# A Minibinder on a PIN-like Domain: Mutations Along the Interface

The target is a PIN-like domain-containing protein from Gammaproteobacteria, and the binder is a 66-residue minibinder.

Target sequence: MKWAFIDYENIGCLSKVDLSAYSKVVLFLGAKQPKIDLGEKKYDTPINLVLVQLKATQSNNLDFHLSYYLGKYDSEAPSGVSFDIISNDNGFSPLIAHVKVNGRSCKQVKVASAVTVNVVVAYKLSAL

Starting binder sequence: MKIERLSPEERRRILRREGSRLILDVDAIREFARREGLGLYESPDAYTINFTENGEMTISEEVPEQ

Predicted starting complex, target first:
Amino acid sequence: MKWAFIDYENIGCLSKVDLSAYSKVVLFLGAKQPKIDLGEKKYDTPINLVLVQLKATQSNNLDFHLSYYLGKYDSEAPSGVSFDIISNDNGFSPLIAHVKVNGRSCKQVKVASAVTVNVVVAYKLSAL
Amino acid sequence: MKIERLSPEERRRILRREGSRLILDVDAIREFARREGLGLYESPDAYTINFTENGEMTISEEVPEQ
Repeated sequence: MKWAFIDYENIGCLSKVDLSAYSKVVLFLGAKQPKIDLGEKKYDTPINLVLVQLKATQSNNLDFHLSYYLGKYDSEAPSGVSFDIISNDNGFSPLIAHVKVNGRSCKQVKVASAVTVNVVVAYKLSAL
Repeated sequence: MKIERLSPEERRRILRREGSRLILDVDAIREFARREGLGLYESPDAYTINFTENGEMTISEEVPEQ
């Protein structure tokens, strides 16, 4: 069973994210984002989405709130739940390491493989 | 904690297809929340939304008293 913590400011859309893979999705939005793009996927099974819309525009404000909610939900989640942090921002690596040391399975999930992939992303990059 | 079940009309304003893409309209969520007395605290607005694309939608307030 997995919960997702999504840095929407960073990834910009959810077309590459399968929300149905998660029993809970915590989505962090910047102060002025009018729409969430869920992509072309059909969602025929129930989605539990916690929408956290930030009010402040200060630098790193999303990172601080994501960290707060990650800690809050770690205390609330059953021990069998693993956490996915969905962001291409490498700044979460120390936080993830700390969460894992405290006994919670936690990993970063990158979208569209911002790093080089050998086949699919190579085609995408060549179109730039 | 307030839990609000949306009418089909309210749901269509919030969750809709724009072309092939499924869109969750944050401005419409905020408008619904304001009308129903949800999310009026000074902390970040936090809502729990349960939905399927073609089924029922509920919205509840997740932000406790500060």

Every structure and every binding outcome below comes from a computational model judging predicted interfaces; nothing here is measured.

The site on the target is built around two strands, Lys35 to Gly39 and Ile47 to Leu54, joined by a loop from Glu40 to Pro46. Leu38, Leu49, Leu51 and Val52 offer greasy surface, while Lys35, Lys41, Lys42, Lys55 and Lys72 make much of the surroundings positive. Tyr69 and Tyr73 lie on a nearby helix.

The starting binder answers with strands of its own. Its Leu22 and Leu24 pair by backbone with the target's first strand, and its Asp45, Tyr47, Ile49 and Phe51 pair with the second. Binder Glu18 and Asp45 form salt bridges with target Lys35 and Lys55, and binder Arg21 forms one with target Asp37.

Each mutant below is compared with the parent, meaning the best design so far.

1. Ile49Met + Glu53Leu. The double mutant is predicted to be a comparable hit to the parent, which stays in place. In the parent, Ile49 sits mid-strand against target Leu49 and Leu51, and Glu53, in the loop after it, hydrogen-bonds to the backbone of Tyr43. Met49 keeps contact with Leu51 only. Leu53 gives up Tyr43 and rests on Leu38 and Leu49 instead, as the whole pose shifts. Greasy contact probably makes up for the lost polar anchor.

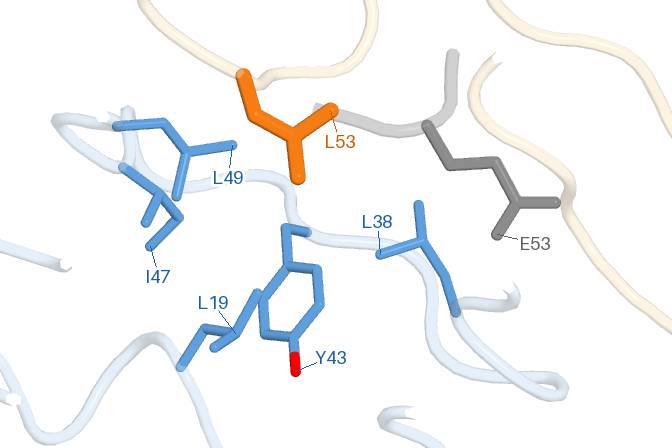
Close-up of Glu53Leu, the parent binder laid onto the mutant's pose, with the old side chain gray, the new one orange, and target residues Leu19, Leu38, Tyr43, Ile47 and Leu49 blue. These views use one predicted model apiece and draw its polar contacts as dashes; a bond that most other predictions lack is treated as absent in the text.

2. Leu22Arg + Tyr47Phe. Taken together, these mutations appear binding-neutral in the model, and the parent stays. Leu22 lies on a strand, paired by backbone with target Leu38 and Gly39. Arg22 keeps that pairing and the contact with Leu38, but also comes near Lys42, a like charge. Phe47 keeps the backbone bond to Leu51 that Tyr47 makes. The preserved backbone pairing likely explains why so little changes.

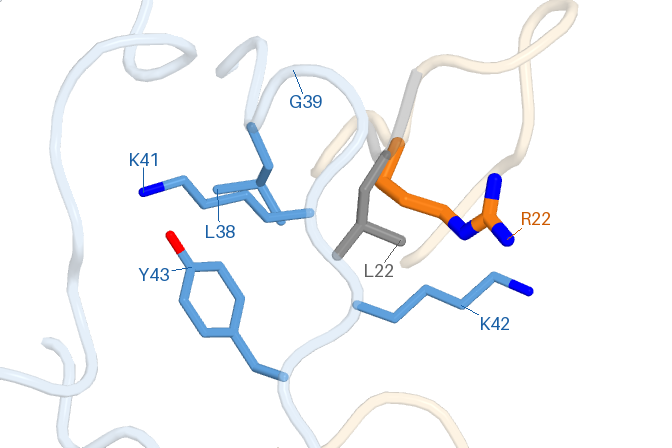
Close-up of Leu22Arg, with target residues Leu38, Gly39, Lys41, Lys42 and Tyr43.

3. Tyr41Glu + Glu42Phe. With both mutations installed, the binder is expected to prove equivalent to the parent, which is retained. These neighbors sit in a loop near target Lys55. Tyr41 reaches that lysine through a backbone hydrogen bond, and Glu42 only grazes it. Neither Glu41 nor Phe42 holds a steady contact, so this edge of the interface seems to contribute little.

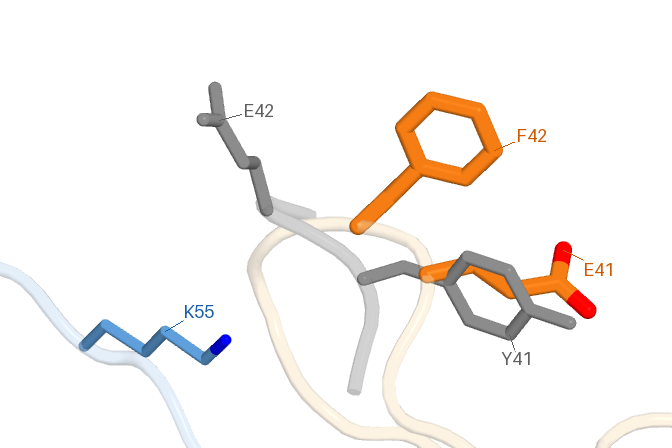
Close-up of Tyr41Glu and Glu42Phe, with target residue Lys55.

4. Glu18Gln + Glu53Ser. This mutant is predicted to be a hit on par with the parent, and the parent carries on. Glu18, on the binder's first strand, forms a salt bridge with target Lys35; uncharged Gln18 loses it and finds no steady partner. Ser53 keeps both of Glu53's hydrogen bonds to Tyr43 and gains contact with Lys42. Those retained bonds may help offset the missing salt bridge.

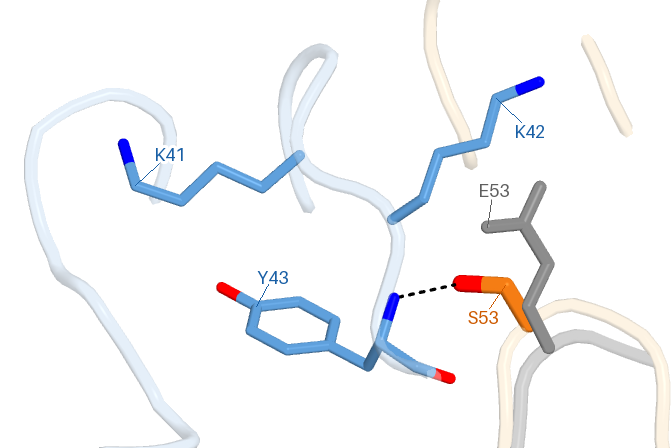
Close-up of Glu53Ser, with target residues Lys41, Lys42 and Tyr43.

5. Glu18Phe + Leu24Gln. Taken together, these mutations appear to disfavor binding strongly in the model, which cannot place the mutant with confidence; the parent stays. In the parent, Glu18 bridges to Lys35, while Leu24 pairs by backbone with target Ile36 and lies against its side chain. A polar glutamine suits that greasy spot poorly, a plausible cause, but the pair does not separate Leu24Gln from Glu18Phe.

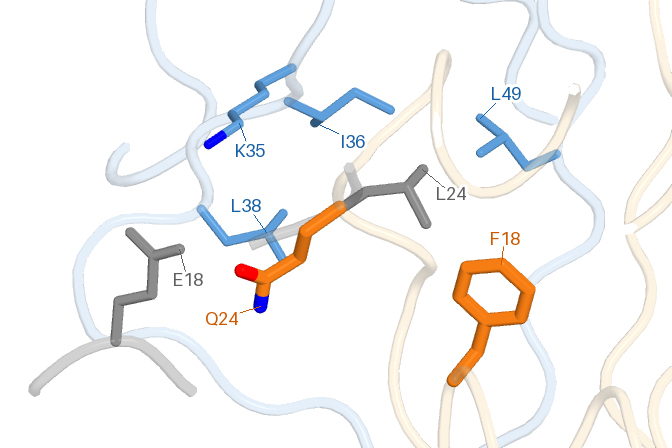
Close-up of Leu24Gln and Glu18Phe, with target residues Lys35, Ile36, Leu38 and Leu49.

6. Glu42Trp + Asn54Ser. With this pair installed, the binder should prove an equivalent one, and the parent is unchanged. Glu42 merely grazes Lys55 from its loop; Trp42 forms a backbone hydrogen bond to that lysine. Asn54, near the end of the interface, has no steady contact, and Ser54 adds only a light touch on Asp44. The large aromatic ring gains no side-chain contact, which fits the flat result.

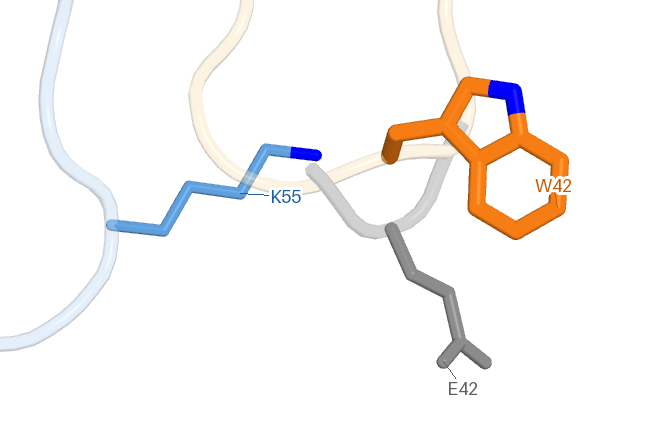
Close-up of Glu42Trp, with target residue Lys55.

7. Pro44Ser + Ala46Arg. The double mutant is predicted to be a stronger hit than the parent, so both mutations are carried forward in a new parent. Pro44 and Ala46 sit on the strand facing the target's second strand. Ser44 gives up contacts with Val52 and His65 but keeps Leu54. Small Ala46 only skims Leu51, Val52 and Tyr69, whereas Arg46 rests on Val52 and Tyr69 and hydrogen-bonds to Tyr69. Arginine's longer reach may account for the gain, though the two mutations are not tested apart.

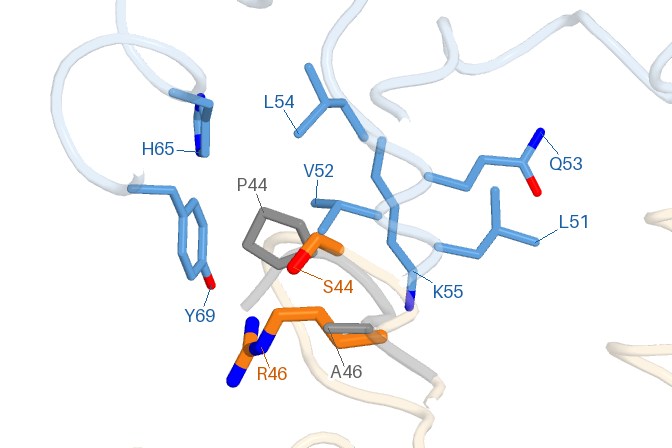
Close-up of Pro44Ser and Ala46Arg, with target residues Leu51, Val52, Gln53, Leu54, Lys55, His65 and Tyr69.

8. Arg30Met + Tyr47Pro. Taken together, these mutations appear neutral for predicted binding, and the new parent holds. Arg30, on a helix, hydrogen-bonds to target Gln53; Met30 trades that for contact with Leu51. Pro47 keeps Tyr47's backbone bond to Leu51 and its contact there. One polar contact gives way to a greasy one, a roughly even exchange.

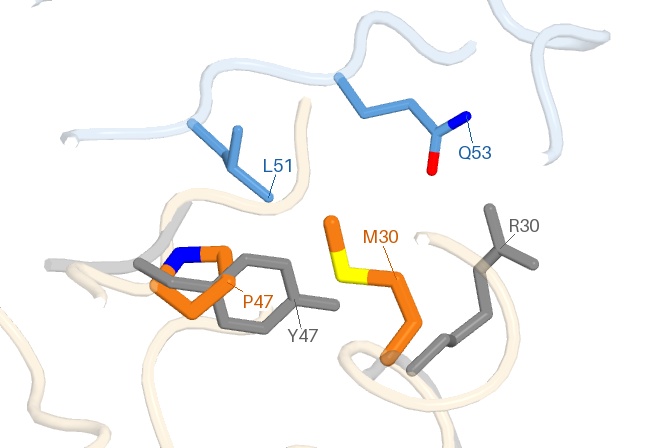
Close-up of Tyr47Pro and Arg30Met, with target residues Leu51 and Gln53.

9. Ser20Asn. With this single mutation installed, the binder is expected to prove equivalent, and the parent remains. Ser20 lies in a loop, touching target Glu40 and hydrogen-bonding to it. Asn20 keeps the touch but loses the bond. Binder Glu62 also loses its contacts with Lys72 and Tyr73. The Glu40 hydrogen bond therefore looks dispensable.

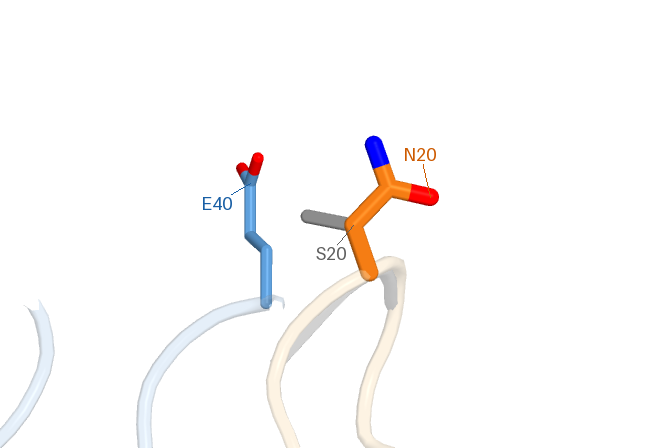
Close-up of Ser20Asn, with target residue Glu40.

10. Asn50Gln. This mutant is predicted to be a hit comparable to the parent, which is kept. Asn50, on the long binding strand, hydrogen-bonds to target Asn48 and rests against it. Gln50, one carbon longer, only brushes Ile47 and Asn48. Losing this side-chain bond seems to cost little, perhaps because the neighboring residues keep the strands paired.

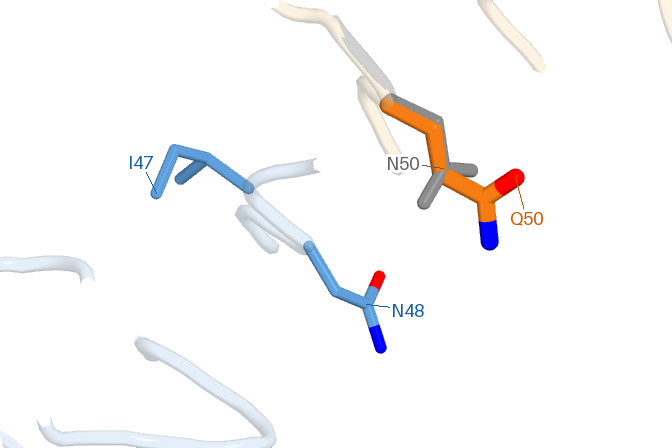
Close-up of Asn50Gln, with target residues Ile47 and Asn48.

11. Asp25Leu + Arg30Ser. Taken together, these mutations appear to disfavor binding by a large margin in the model, and no reliable pose emerges; the parent stays. Asp25, at the end of a strand, lightly touches Pro34 and Lys35, and Arg30 hydrogen-bonds to Gln53. Removing Asp25's negative charge beside a lysine may hurt, but the contacts are too slight to explain so large a drop, and the two mutations are not separated.

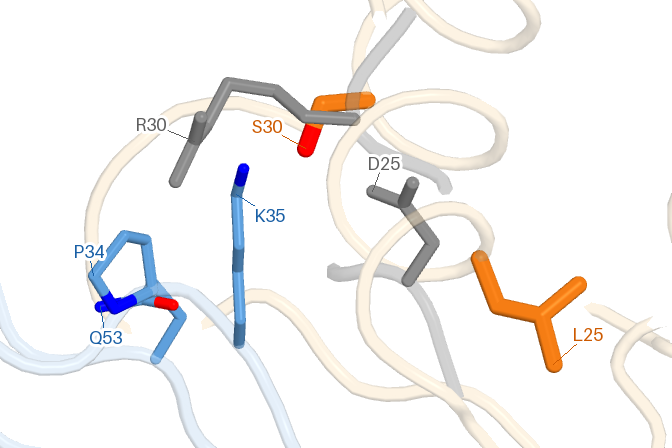
Close-up of Asp25Leu and Arg30Ser, with target residues Pro34, Lys35 and Gln53.

12. Asp45Arg + Tyr47Phe. With this pair installed, the binder is expected to prove inferior, so the parent is retained. Asp45 pairs by backbone with target Gln53 and forms a salt bridge with Lys55. Arg45 loses both and only brushes Leu51, while Phe47 keeps the backbone bond to Leu51. Putting a positive charge where a negative one met Lys55 is the likely fault, though the pair leaves some doubt.

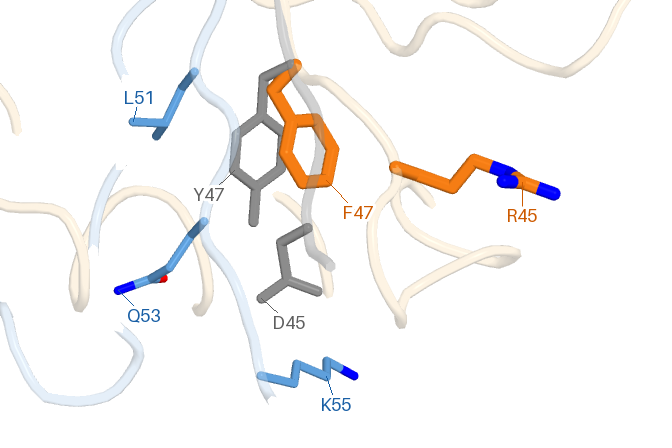
Close-up of Tyr47Phe and Asp45Arg, with target residues Leu51, Gln53 and Lys55.

13. Leu24Phe. This mutant is predicted to be a hit level with the parent, which stays. Phe24 keeps Leu24's backbone pairing with Ile36 and its contact there, and spreads onto Leu38 and Leu49. Binder Asp27, however, loses its backbone bond to Pro34. The larger greasy side chain fits the greasy surface, but the extra contact brings no predicted advantage.

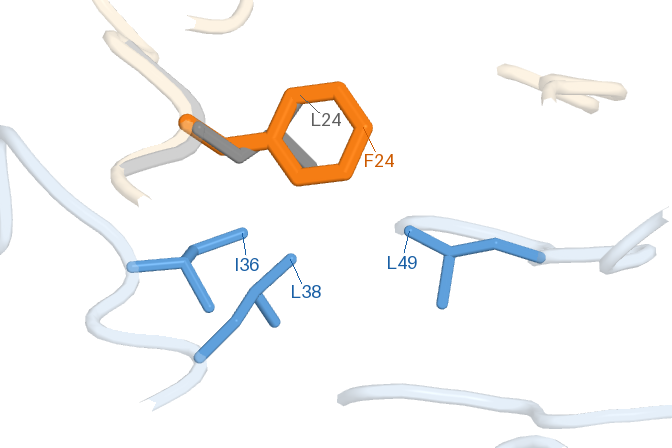
Close-up of Leu24Phe, with target residues Ile36, Leu38 and Leu49.

14. Ser43Asp. Taken on its own, this mutation appears to favor binding in the model, and it is carried forward into a new parent. Residue 43 sits in the loop just before the binding strand, and its backbone pairs with that of target Lys55 before and after the change. The listed contacts are thus identical. A negative charge near a lysine may help, although no salt bridge is modelled.

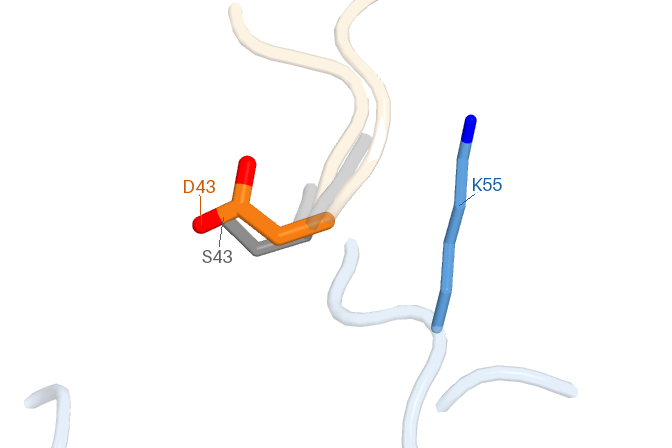
Close-up of Ser43Asp, with target residue Lys55.

15. Met1Gln + Glu61Asp. With both mutations installed, the binder is expected to prove superior, and both are carried forward in the next parent. Yet neither position has a steady contact with the target, before or after. Met1 is the chain's first residue, and Glu61 to Asp keeps the same charge. The contacts offer no explanation for the gain, and the two mutations cannot be told apart.

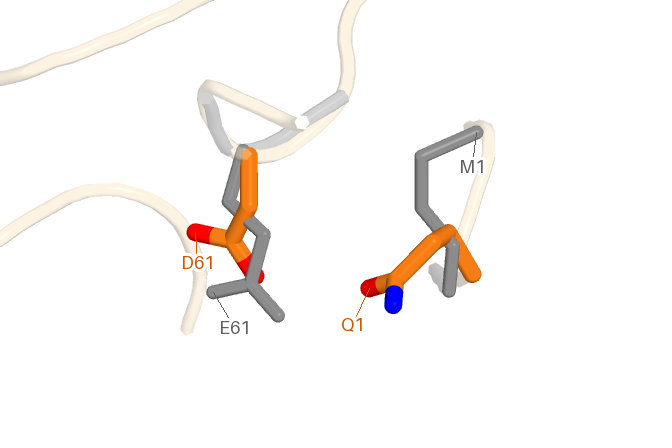
Close-up of Met1Gln and Glu61Asp, with no target residue near enough to be drawn.

16. Ser20Ala + Glu65Arg. The double mutant is predicted to be a comparable hit to the parent, which is kept. Ala20 still rests against Glu40 but loses Ser20's hydrogen bond, as Asn20 did earlier. Residue 65, near the chain's end, has no steady contact as either Glu or Arg. Again, the Glu40 bond seems to add little.

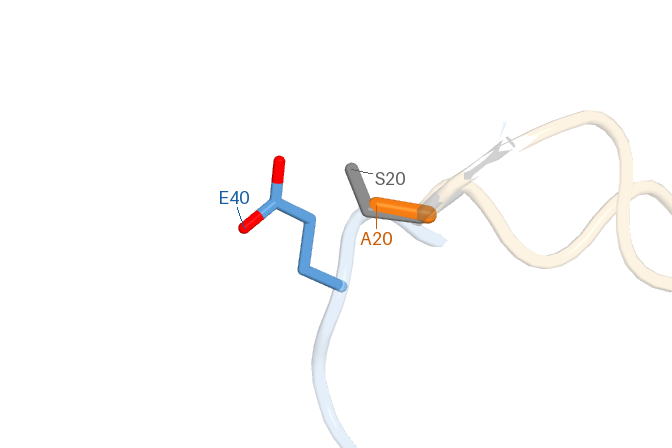
Close-up of Ser20Ala, with target residue Glu40.

17. Leu15Ile + Pro64Asn. Taken together, these mutations appear binding-neutral by prediction, and the parent stands. Leu15, on the first strand, just grazes target Leu38, and Ile15 loses even that. Position 64 has no steady contact with either residue. With so little at stake in the interface, a flat result is unsurprising.

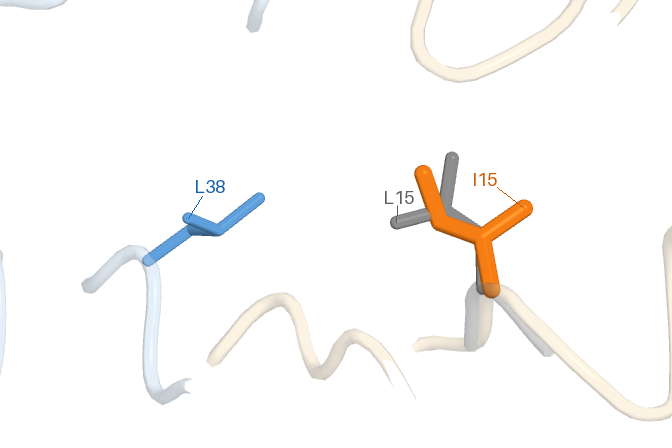
Close-up of Leu15Ile, with target residue Leu38.

18. Leu24Met + Ile29Val. With this pair installed, the binder should prove equivalent, and the parent is retained. Met24 keeps the pairing and contact with Ile36 and adds Leu49. Ile29, on the helix, lightly touches Leu51, and the shorter Val29 does not. Binder Asp27 again loses its bond to Pro34. Methionine is another greasy side chain, which probably explains why position 24 accepts it.

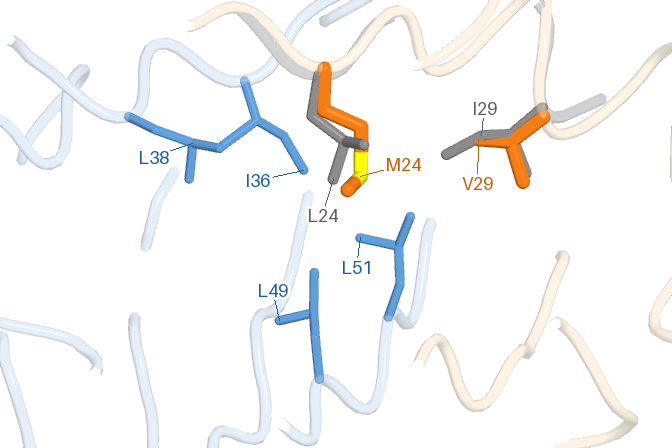
Close-up of Leu24Met and Ile29Val, with target residues Ile36, Leu38, Leu49 and Leu51.

19. Leu24Lys + Glu42Ala. This mutant is predicted to be a far weaker hit than the parent, with no trustworthy pose, and the parent stays. Leu24 is in contact with Ile36, whereas Glu42 only grazes Lys55. A charged lysine is a poor match for the greasy surface that accepts Leu, Phe and Met, so Leu24Lys is the likelier cause, though Glu42Ala is not tested alone.

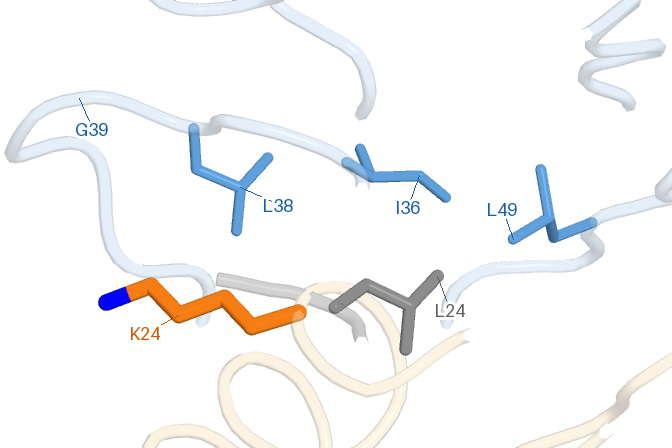
Close-up of Leu24Lys, with target residues Ile36, Leu38, Gly39 and Leu49.

The overall best design is therefore the parent from mutant 15, carrying Met1Gln, Ser43Asp, Pro44Ser, Ala46Arg and Glu61Asp. It is predicted to be a far better binder than the starting design.

Final binder sequence: QKIERLSPEERRRILRREGSRLILDVDAIREFARREGLGLYEDSDRYTINFTENGEMTISDEVPEQ

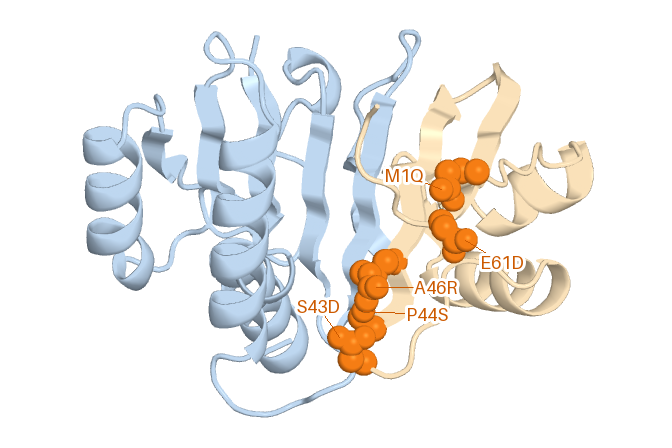
The whole final complex, with the target pale blue, the binder pale orange, and the side chains that differ from the start shown as orange spheres.

What does this target want from a binder? The predictions favor two binder strands laid along its own, joined by backbone hydrogen bonds from positions 22, 24, 45, 47, 49 and 51. Such pairing may be why positions 22 and 47 tolerate quite different side chains.

Position 24 should stay greasy. Leu, Phe and Met all hold up against Ile36, while the mutants with Gln or Lys there fall far behind, each alongside a second mutation. Position 45 favors a negative charge facing Lys55, since the pair containing Asp45Arg does worse. Asp at 43, beside the same lysine, is the clearest single gain. Arg at 46, reaching Val52 and in some poses Tyr69, is worth keeping together with Ser44, as the two were tested only as a pair.

Not every contact matters equally. The hydrogen bonds from Ser20 and Asn50 can go at little predicted cost, and the Glu18 salt bridge is lost without penalty in one pair. What the predictions warn against is a polar or charged residue at 24, a positive charge at 45 and, less certainly, the combined loss of Asp25 and Arg30. The gain from Met1Gln with Glu61Asp is a reminder that contacts alone do not explain every outcome.